The target is the transcriptional coactivator p15 (PC4) C-terminal domain-containing protein from Planctomycetota.

Target sequence, possibly a single domain: MTTNPSTTNSSNQPVSEVRDGAIKIAIFRNEPKQEGDRPRYSGKLTRSYRDASGDWHDTEYLSGTEFLRAARLMEKAYDAEIEQRAADKDAGPEPSV

Starting minibinder: SSDEDEDFEAVKAVIEALLKAFLEAVKAGNRSAARRQFRALITNAIAMAMKVKDPKKRNRLLVRAFFYILNRVLNADDLDDDDDDDDD

Here is the predicted structure of the unmutated complex.
Amino acid sequence: MTTNPSTTNSSNQPVSEVRDGAIKIAIFRNEPKQEGDRPRYSGKLTRSYRDASGDWHDTEYLSGTEFLRAARLMEKAYDAEIEQRAADKDAGPEPSV
Amino acid sequence: SSDEDEDFEAVKAVIEALLKAFLEAVKAGNRSAARRQFRALITNAIAMAMKVKDPKKRNRLLVRAFFYILNRVLNADDLDDDDDDDDD
């Protein structure tokens, strides 16, 4: 039984996400530019909102207390990076070595 | 738009100054110090952004600052001394 639907690459998928209500930080893993380097990570901070038609969208615009909530999410994103780093060290850069 | 870039460069300079203590805590494995310094990065970015009175410019500045912080700290175990290697 080898039907693993999540075997696709992750360039368009975050490796981690943290949320506080509508506010989220998605963390993406980027392959190293140079052989031997470790993977690089990037993060994106967005807020989801519902338009007049009821459809959800993401925006980078925050206001008011949303900045305080985003600050808390930054700390959670840091904790998620720690978990990802630990997982990478267990697997190593090349698990077949 | 160029005024916003100047505002961001000022924020970036503060972030980079504080990043040294954060990176040293990470290298030492001192997670509680690293967390405190990370919180300081966020707090100072907010303080800098709040000096900008236009809410739209302030929002964009803060989002840029948070994105910058995230990308600097998410890769803290790497060669984060790249600033020194890429003298301009």

All structures and binding outcomes here are computed predictions, untested by experiment.

## Round 1: positions 26 and 66

Are Val26 to Leu and Phe66 to Leu worth making in the binder?

Probably not; binding is predicted to fall, so the starting design remains the parent, the design to beat. Val26 only grazes target Tyr78, but Phe66 rests against target Leu45, Ala70, Ala71 and Met74. Leucine may fill that hydrophobic patch less well, though the variant has no reliable pose and neither replacement is tested alone.

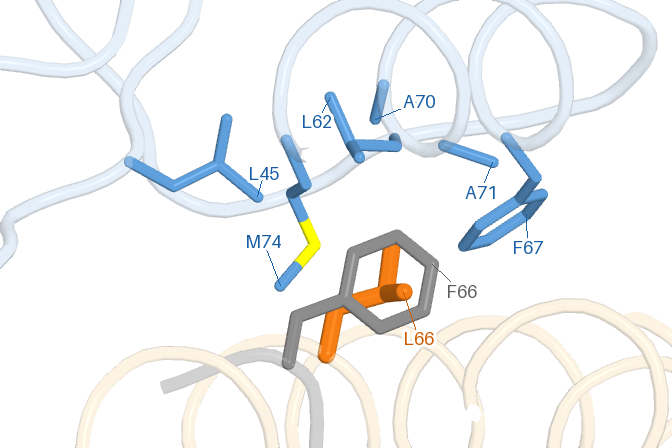
Phe66 to Leu near target Leu45, Ala70, Ala71 and Met74, with the old side chain gray, the new one orange and target residues blue. These views use one predicted model apiece and draw its polar contacts as dashes; the discussion ignores those that don't recur across predictions.

## Round 2: positions 59 and 72

Do Asn59 to Gly and Arg72 to Leu raise affinity?

Yes, predicted affinity improves, and both enter the parent. Asn59 lies against target Tyr61, Leu62 and Phe67 and hydrogen-bonds to the Leu62 backbone, whereas glycine just brushes Leu62. Position 72 has no lasting target contact either way, so the contacts leave the gain unexplained.

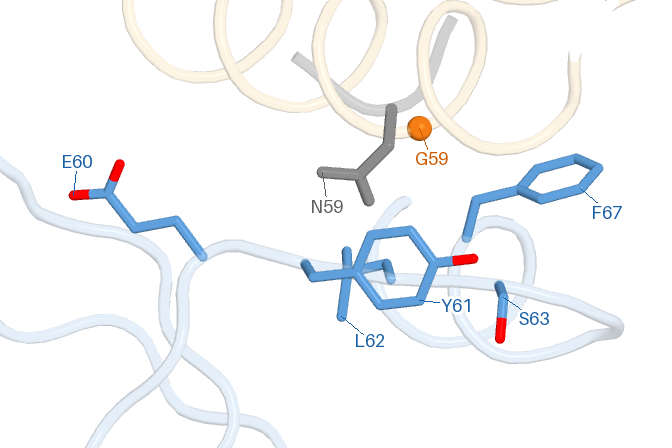
Asn59 to Gly near target Tyr61, Leu62 and Phe67.

## Round 3: positions 49 and 74

True or false: Ala49 to Leu with Leu74 to Met leaves binding about the same?

False; modelled binding is far worse, and both are dropped. Ala49 is off the interface, while Leu74 meets target Ile27, Tyr41, Ser42 and Glu81, its backbone hydrogen-bonding to Arg85. Branched leucine may fit these strands better than flexible methionine, but the variant cannot be placed reliably.

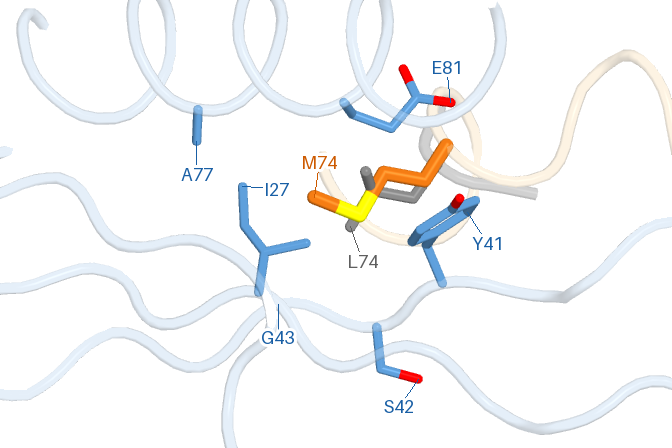
Leu74 to Met near target Ile27, Tyr41, Ser42 and Glu81.

## Round 4: position 42

Is Ile42 to Val worth a try?

Probably not; predicted binding falls sharply, and the parent stays. Ile42 sits against Ala71 and Met74 on the target's helix. Valine is a carbon smaller and yields no dependable pose, suggesting that this parent has little packing to spare.

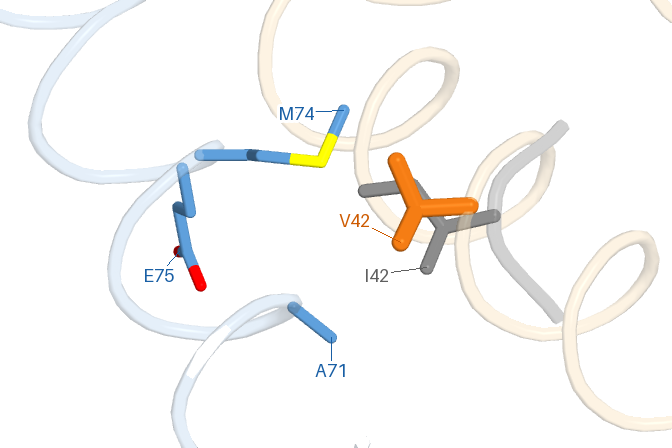
Ile42 to Val near target Ala71, Met74 and Glu75.

## Round 5: positions 49 and 50

Does affinity gain from Ala49 to Leu plus Met50 to Ala?

No, computed affinity drops steeply, and neither is kept. Met50 touches target Phe67, which alanine may be too short to reach, though no trustworthy pose emerges. Ala49 makes no steady contact, but its replacement also features in round 3's loss and could contribute.

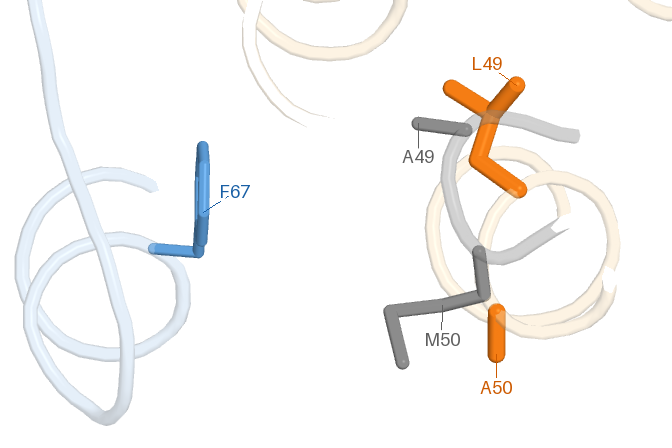
Met50 to Ala and Ala49 to Leu, with target Phe67.

## Round 6: positions 70 and 79

With Leu70 to Tyr and Leu79 to Val, the variant binds much like the parent: true or false?

False; it is predicted to bind far worse and is discarded. Leu70 nestles against target Gly43 and Met74, while Leu79 has no regular partner. Tyrosine's bulk and hydroxyl may suit that nonpolar spot poorly, but there is no reliable pose to check.

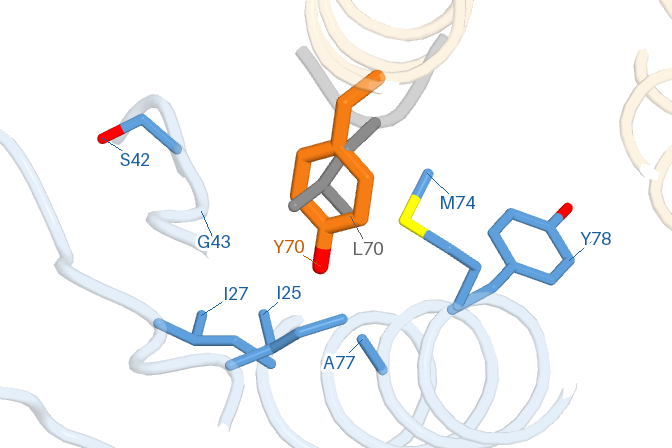
Leu70 to Tyr near target Ile25, Gly43 and Met74.

## Round 7: position 67

Would the binder benefit from Phe67 to Asn?

Probably, yes. A large gain is predicted, and Asn67 joins the parent. The phenylalanine only skims target Gly43, whereas asparagine touches target Leu45 and hydrogen-bonds to its backbone. Binder Gly59 also gains a backbone-to-backbone hydrogen bond with target Leu62, and binder Val63 and Phe66 reach target Tyr61 and Leu62, respectively. A small amide seems to satisfy the strand's polar backbone and let the binder's helix settle closer.

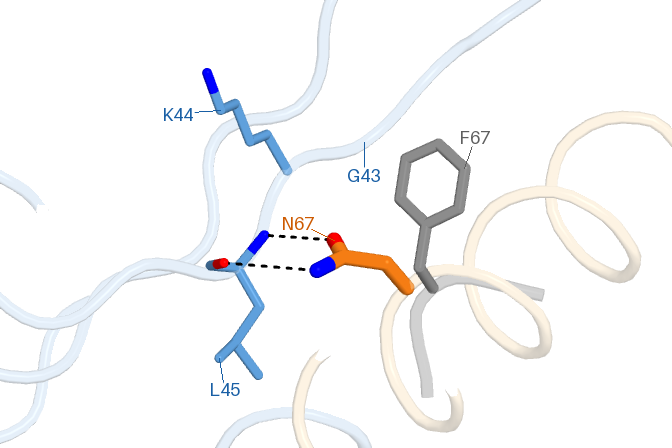
Phe67 to Asn near target Gly43, Lys44 and Leu45.

## Round 8: positions 67, 70 and 83

Do Asn67 to Arg, Leu70 to Val and Asp83 to Glu improve affinity?

No, expected affinity is far lower, with no credible pose, so the parent stands. Arginine may be too long for Asn67's bond to target Leu45, and valine too short for Leu70's place against target Ile25, Gly43, Lys44 and Met74. Asp83 has no steady contact. The three effects cannot be separated.

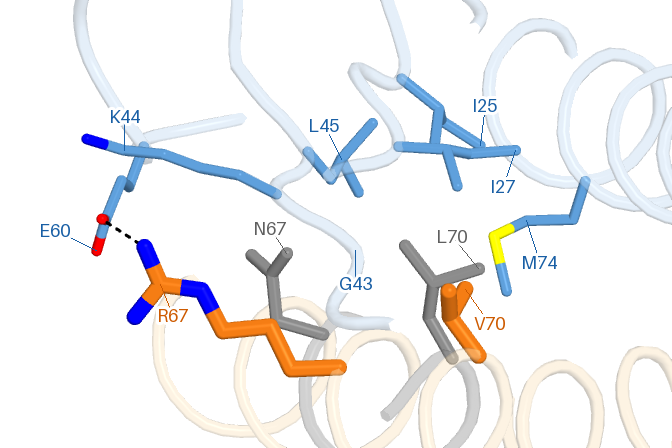
Leu70 to Val and Asn67 to Arg near target Ile25, Gly43, Leu45 and Met74.

## Round 9: positions 26 and 59

Is it true that Val26 to Leu with Gly59 to Asn makes little difference?

No; predicted binding weakens, and neither is kept. Leu26 grazes target Tyr78, where valine has no steady contact. Asn59 still bonds to the target's Leu62 backbone and touches Ser63, but binder Phe66, Asn67 and Leu70 lose their packing with target Leu62, Leu45 and Lys44, respectively. Glycine may allow a closer approach.

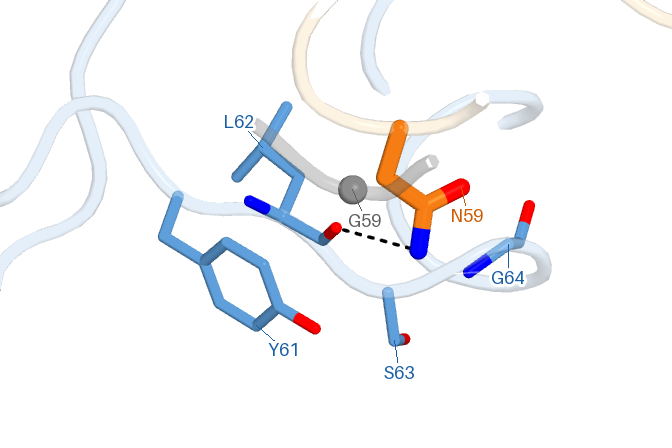
Gly59 to Asn near target Tyr61, Leu62 and Ser63.

## Round 10: positions 22, 35 and 70

Are Phe22 to Glu, Arg35 to His and Leu70 to Gln worthwhile?

Probably not; a large loss is predicted, and the parent stays. Glu22 keeps contact with target Tyr78 and adds a hydrogen bond. His35 trades salt bridges with target Glu75 and Asp79 for a hydrogen bond to Asp79, and Gln70 retains only target Met74. Binder Gly59's backbone bond also goes. The new polar contacts apparently cannot repay the lost packing and charge pairing.

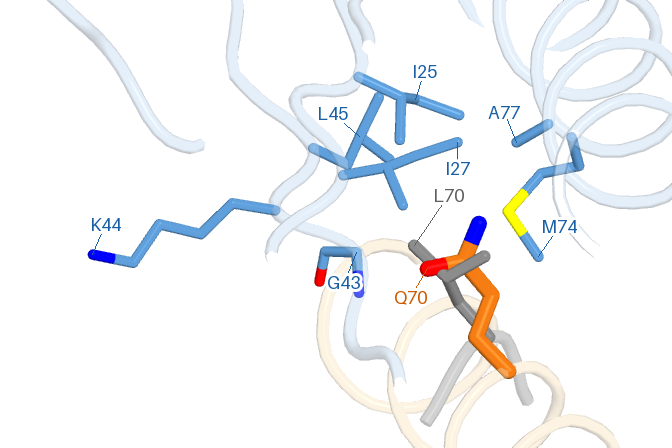
Leu70 to Gln near target Ile25, Gly43, Lys44 and Met74.

## Round 11: positions 70 and 79

Is Leu70 to Phe with Leu79 to Val a gain in affinity?

No, modelled affinity declines, and both are dropped. Phe70 adds target Ile27 and Ala77 but loses Lys44, and binder Phe66 picks up target Phe67. Position 79 remains unengaged. The added contacts do not explain the loss, though a rigid ring may fit less comfortably than leucine.

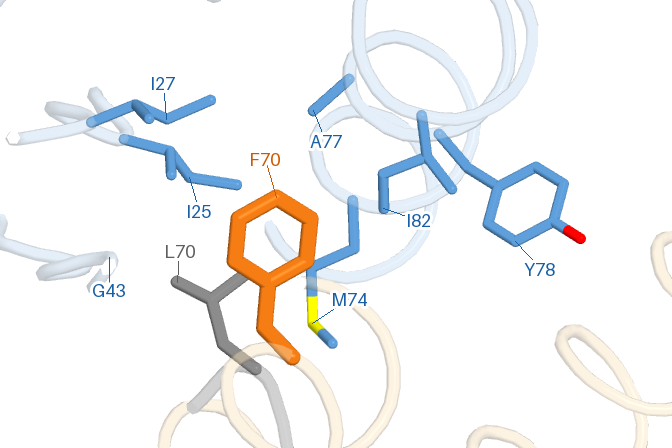
Leu70 to Phe near target Ile25, Ile27, Met74 and Ala77.

## Round 12: positions 42 and 70

True or false: a variant with Ile42 to Tyr and Leu70 to Gln matches the parent?

False; computed binding is far worse, so neither carries forward. Tyr42 keeps target Ala71 and Met74 and hydrogen-bonds to Glu75, and binder Asp81 pairs with target Arg38. Yet Gln70 again holds only target Met74, while binder Gly59's bond and Asn67's packing disappear. The echo of round 10 suggests, without proving, that polar glutamine unsettles this region.

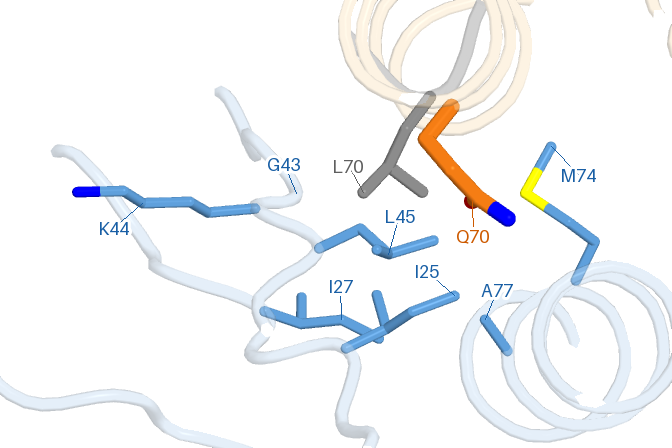
Leu70 to Gln near target Ile25, Gly43, Leu45 and Met74.

## Round 13: position 81

Is Asp81 to Leu worth making?

Not for binding; little change is expected, and Asp81 stays. Neither side chain holds a steady target contact in this comparison, which probably explains why removing the charge matters so little.

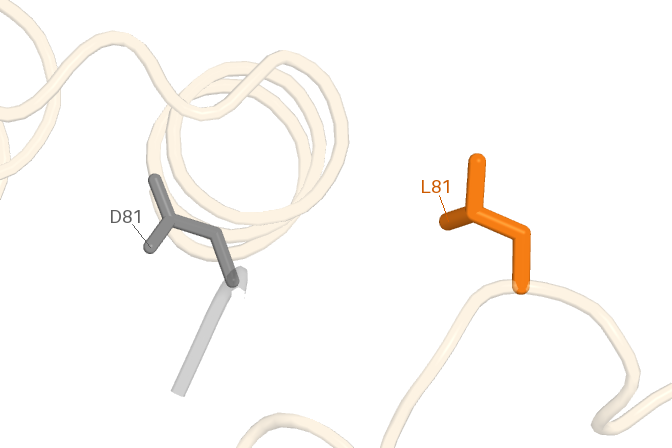
Asp81 to Leu, with the old binder laid onto the new pose and no target residue close enough to draw.

## Round 14: positions 75, 77 and 79

Do Asn75 to Gln, Asp77 to Leu and Leu79 to Asp increase affinity?

Yes, predicted affinity rises, and all three enter the parent. Asp77 hardly reaches target Arg38, whereas Leu77 lies against target Ile82 and Arg85. Previously idle position 79 now forms a salt bridge with target Arg40.

Gln75 only brushes that arginine and gives up the hydrogen bond to the target's Tyr41 backbone. Binder Asp78 takes over that bond and pairs with target Arg85, which loses its bond to binder Leu74. Acidic and nonpolar groups seem better matched to the surface, though no single replacement can be credited.

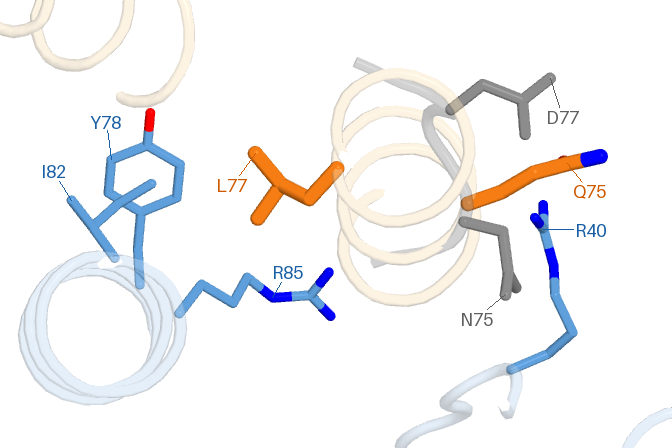
Asp77 to Leu and Asn75 to Gln near target Arg40, Ile82 and Arg85, with the old binder laid onto the new pose.

## Round 15: position 42

On this parent, Ile42 to Val leaves binding about equal: true or false?

True, as predicted here, and Ile42 is retained. Valine keeps the contacts with target Ala71 and Met74, and binder Asp82 gains a salt bridge to target Arg38. The same replacement is costly in round 4, so the interface built since may absorb a small loss of bulk.

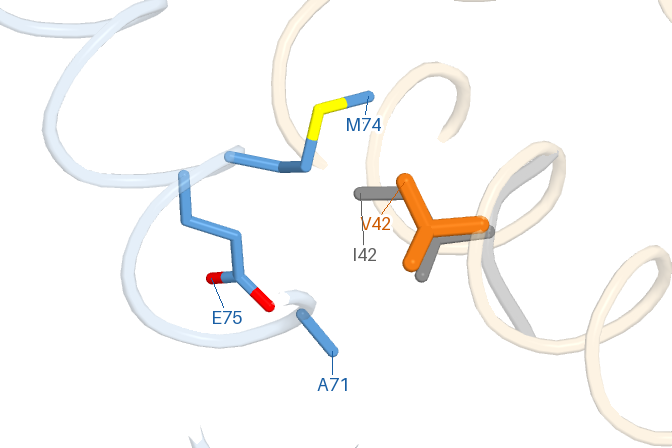
Ile42 to Val beside target Ala71, Met74 and Glu75.

## Round 16: position 56

Is there anything to gain from Lys56 to Glu?

Not in binding; no real change is expected, and Lys56 stays. Both side chains lean on target Tyr61, suggesting that this contact depends more on their carbon chains than on charge.

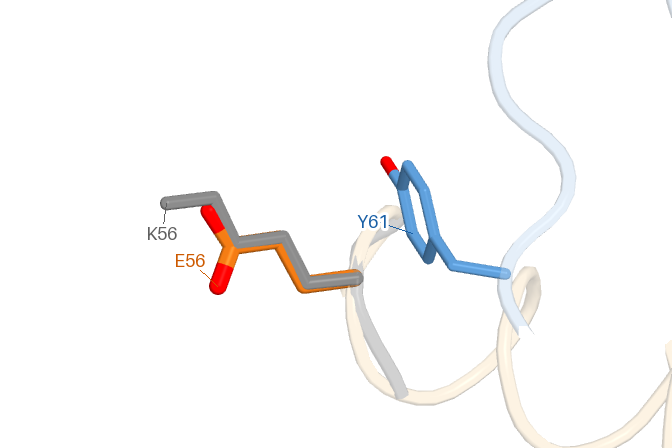
Lys56 to Glu beside target Tyr61.

## What does this target want from a binder?

The best design comes from round 14 and is predicted to bind far better than the start. It carries Gly59, Asn67, Leu72, Gln75, Leu77 and Asp79.

Final sequence: SSDEDEDFEAVKAVIEALLKAFLEAVKAGNRSAARRQFRALITNAIAMAMKVKDPKKRGRLLVRAFNYILNLVLQALDDDDDDDDDDD

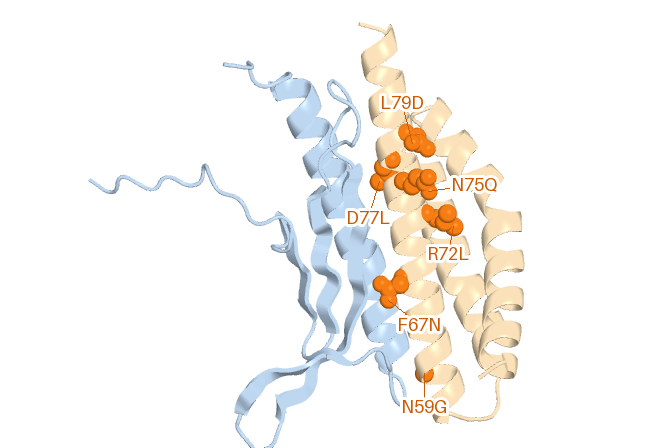
The final complex, with the target pale blue, the binder pale orange and side chains that differ from the start as orange spheres.

The predictions favor a hydrophobic core, with binder Phe38, Ile42, Phe66 and Leu70 around target Met74, Phe22 on target Tyr78, and Leu74 against the target's strands. Beside the target's backbone, they favor a small hydrogen-bonding amide at binder position 67, the clearest single gain, and probably glycine at 59. At the rim, they favor binder Arg35 and Arg39 facing the target helix's acids, Leu77 on target Ile82, and Asp78 and Asp79 beside target Arg40.

They argue against aromatic, shorter or polar replacements for binder Leu70, although each is tested alongside other changes. Trimming Ile42 is tolerated only in the later parent, and the charge changes tried at 56 and 81 offer no predicted benefit.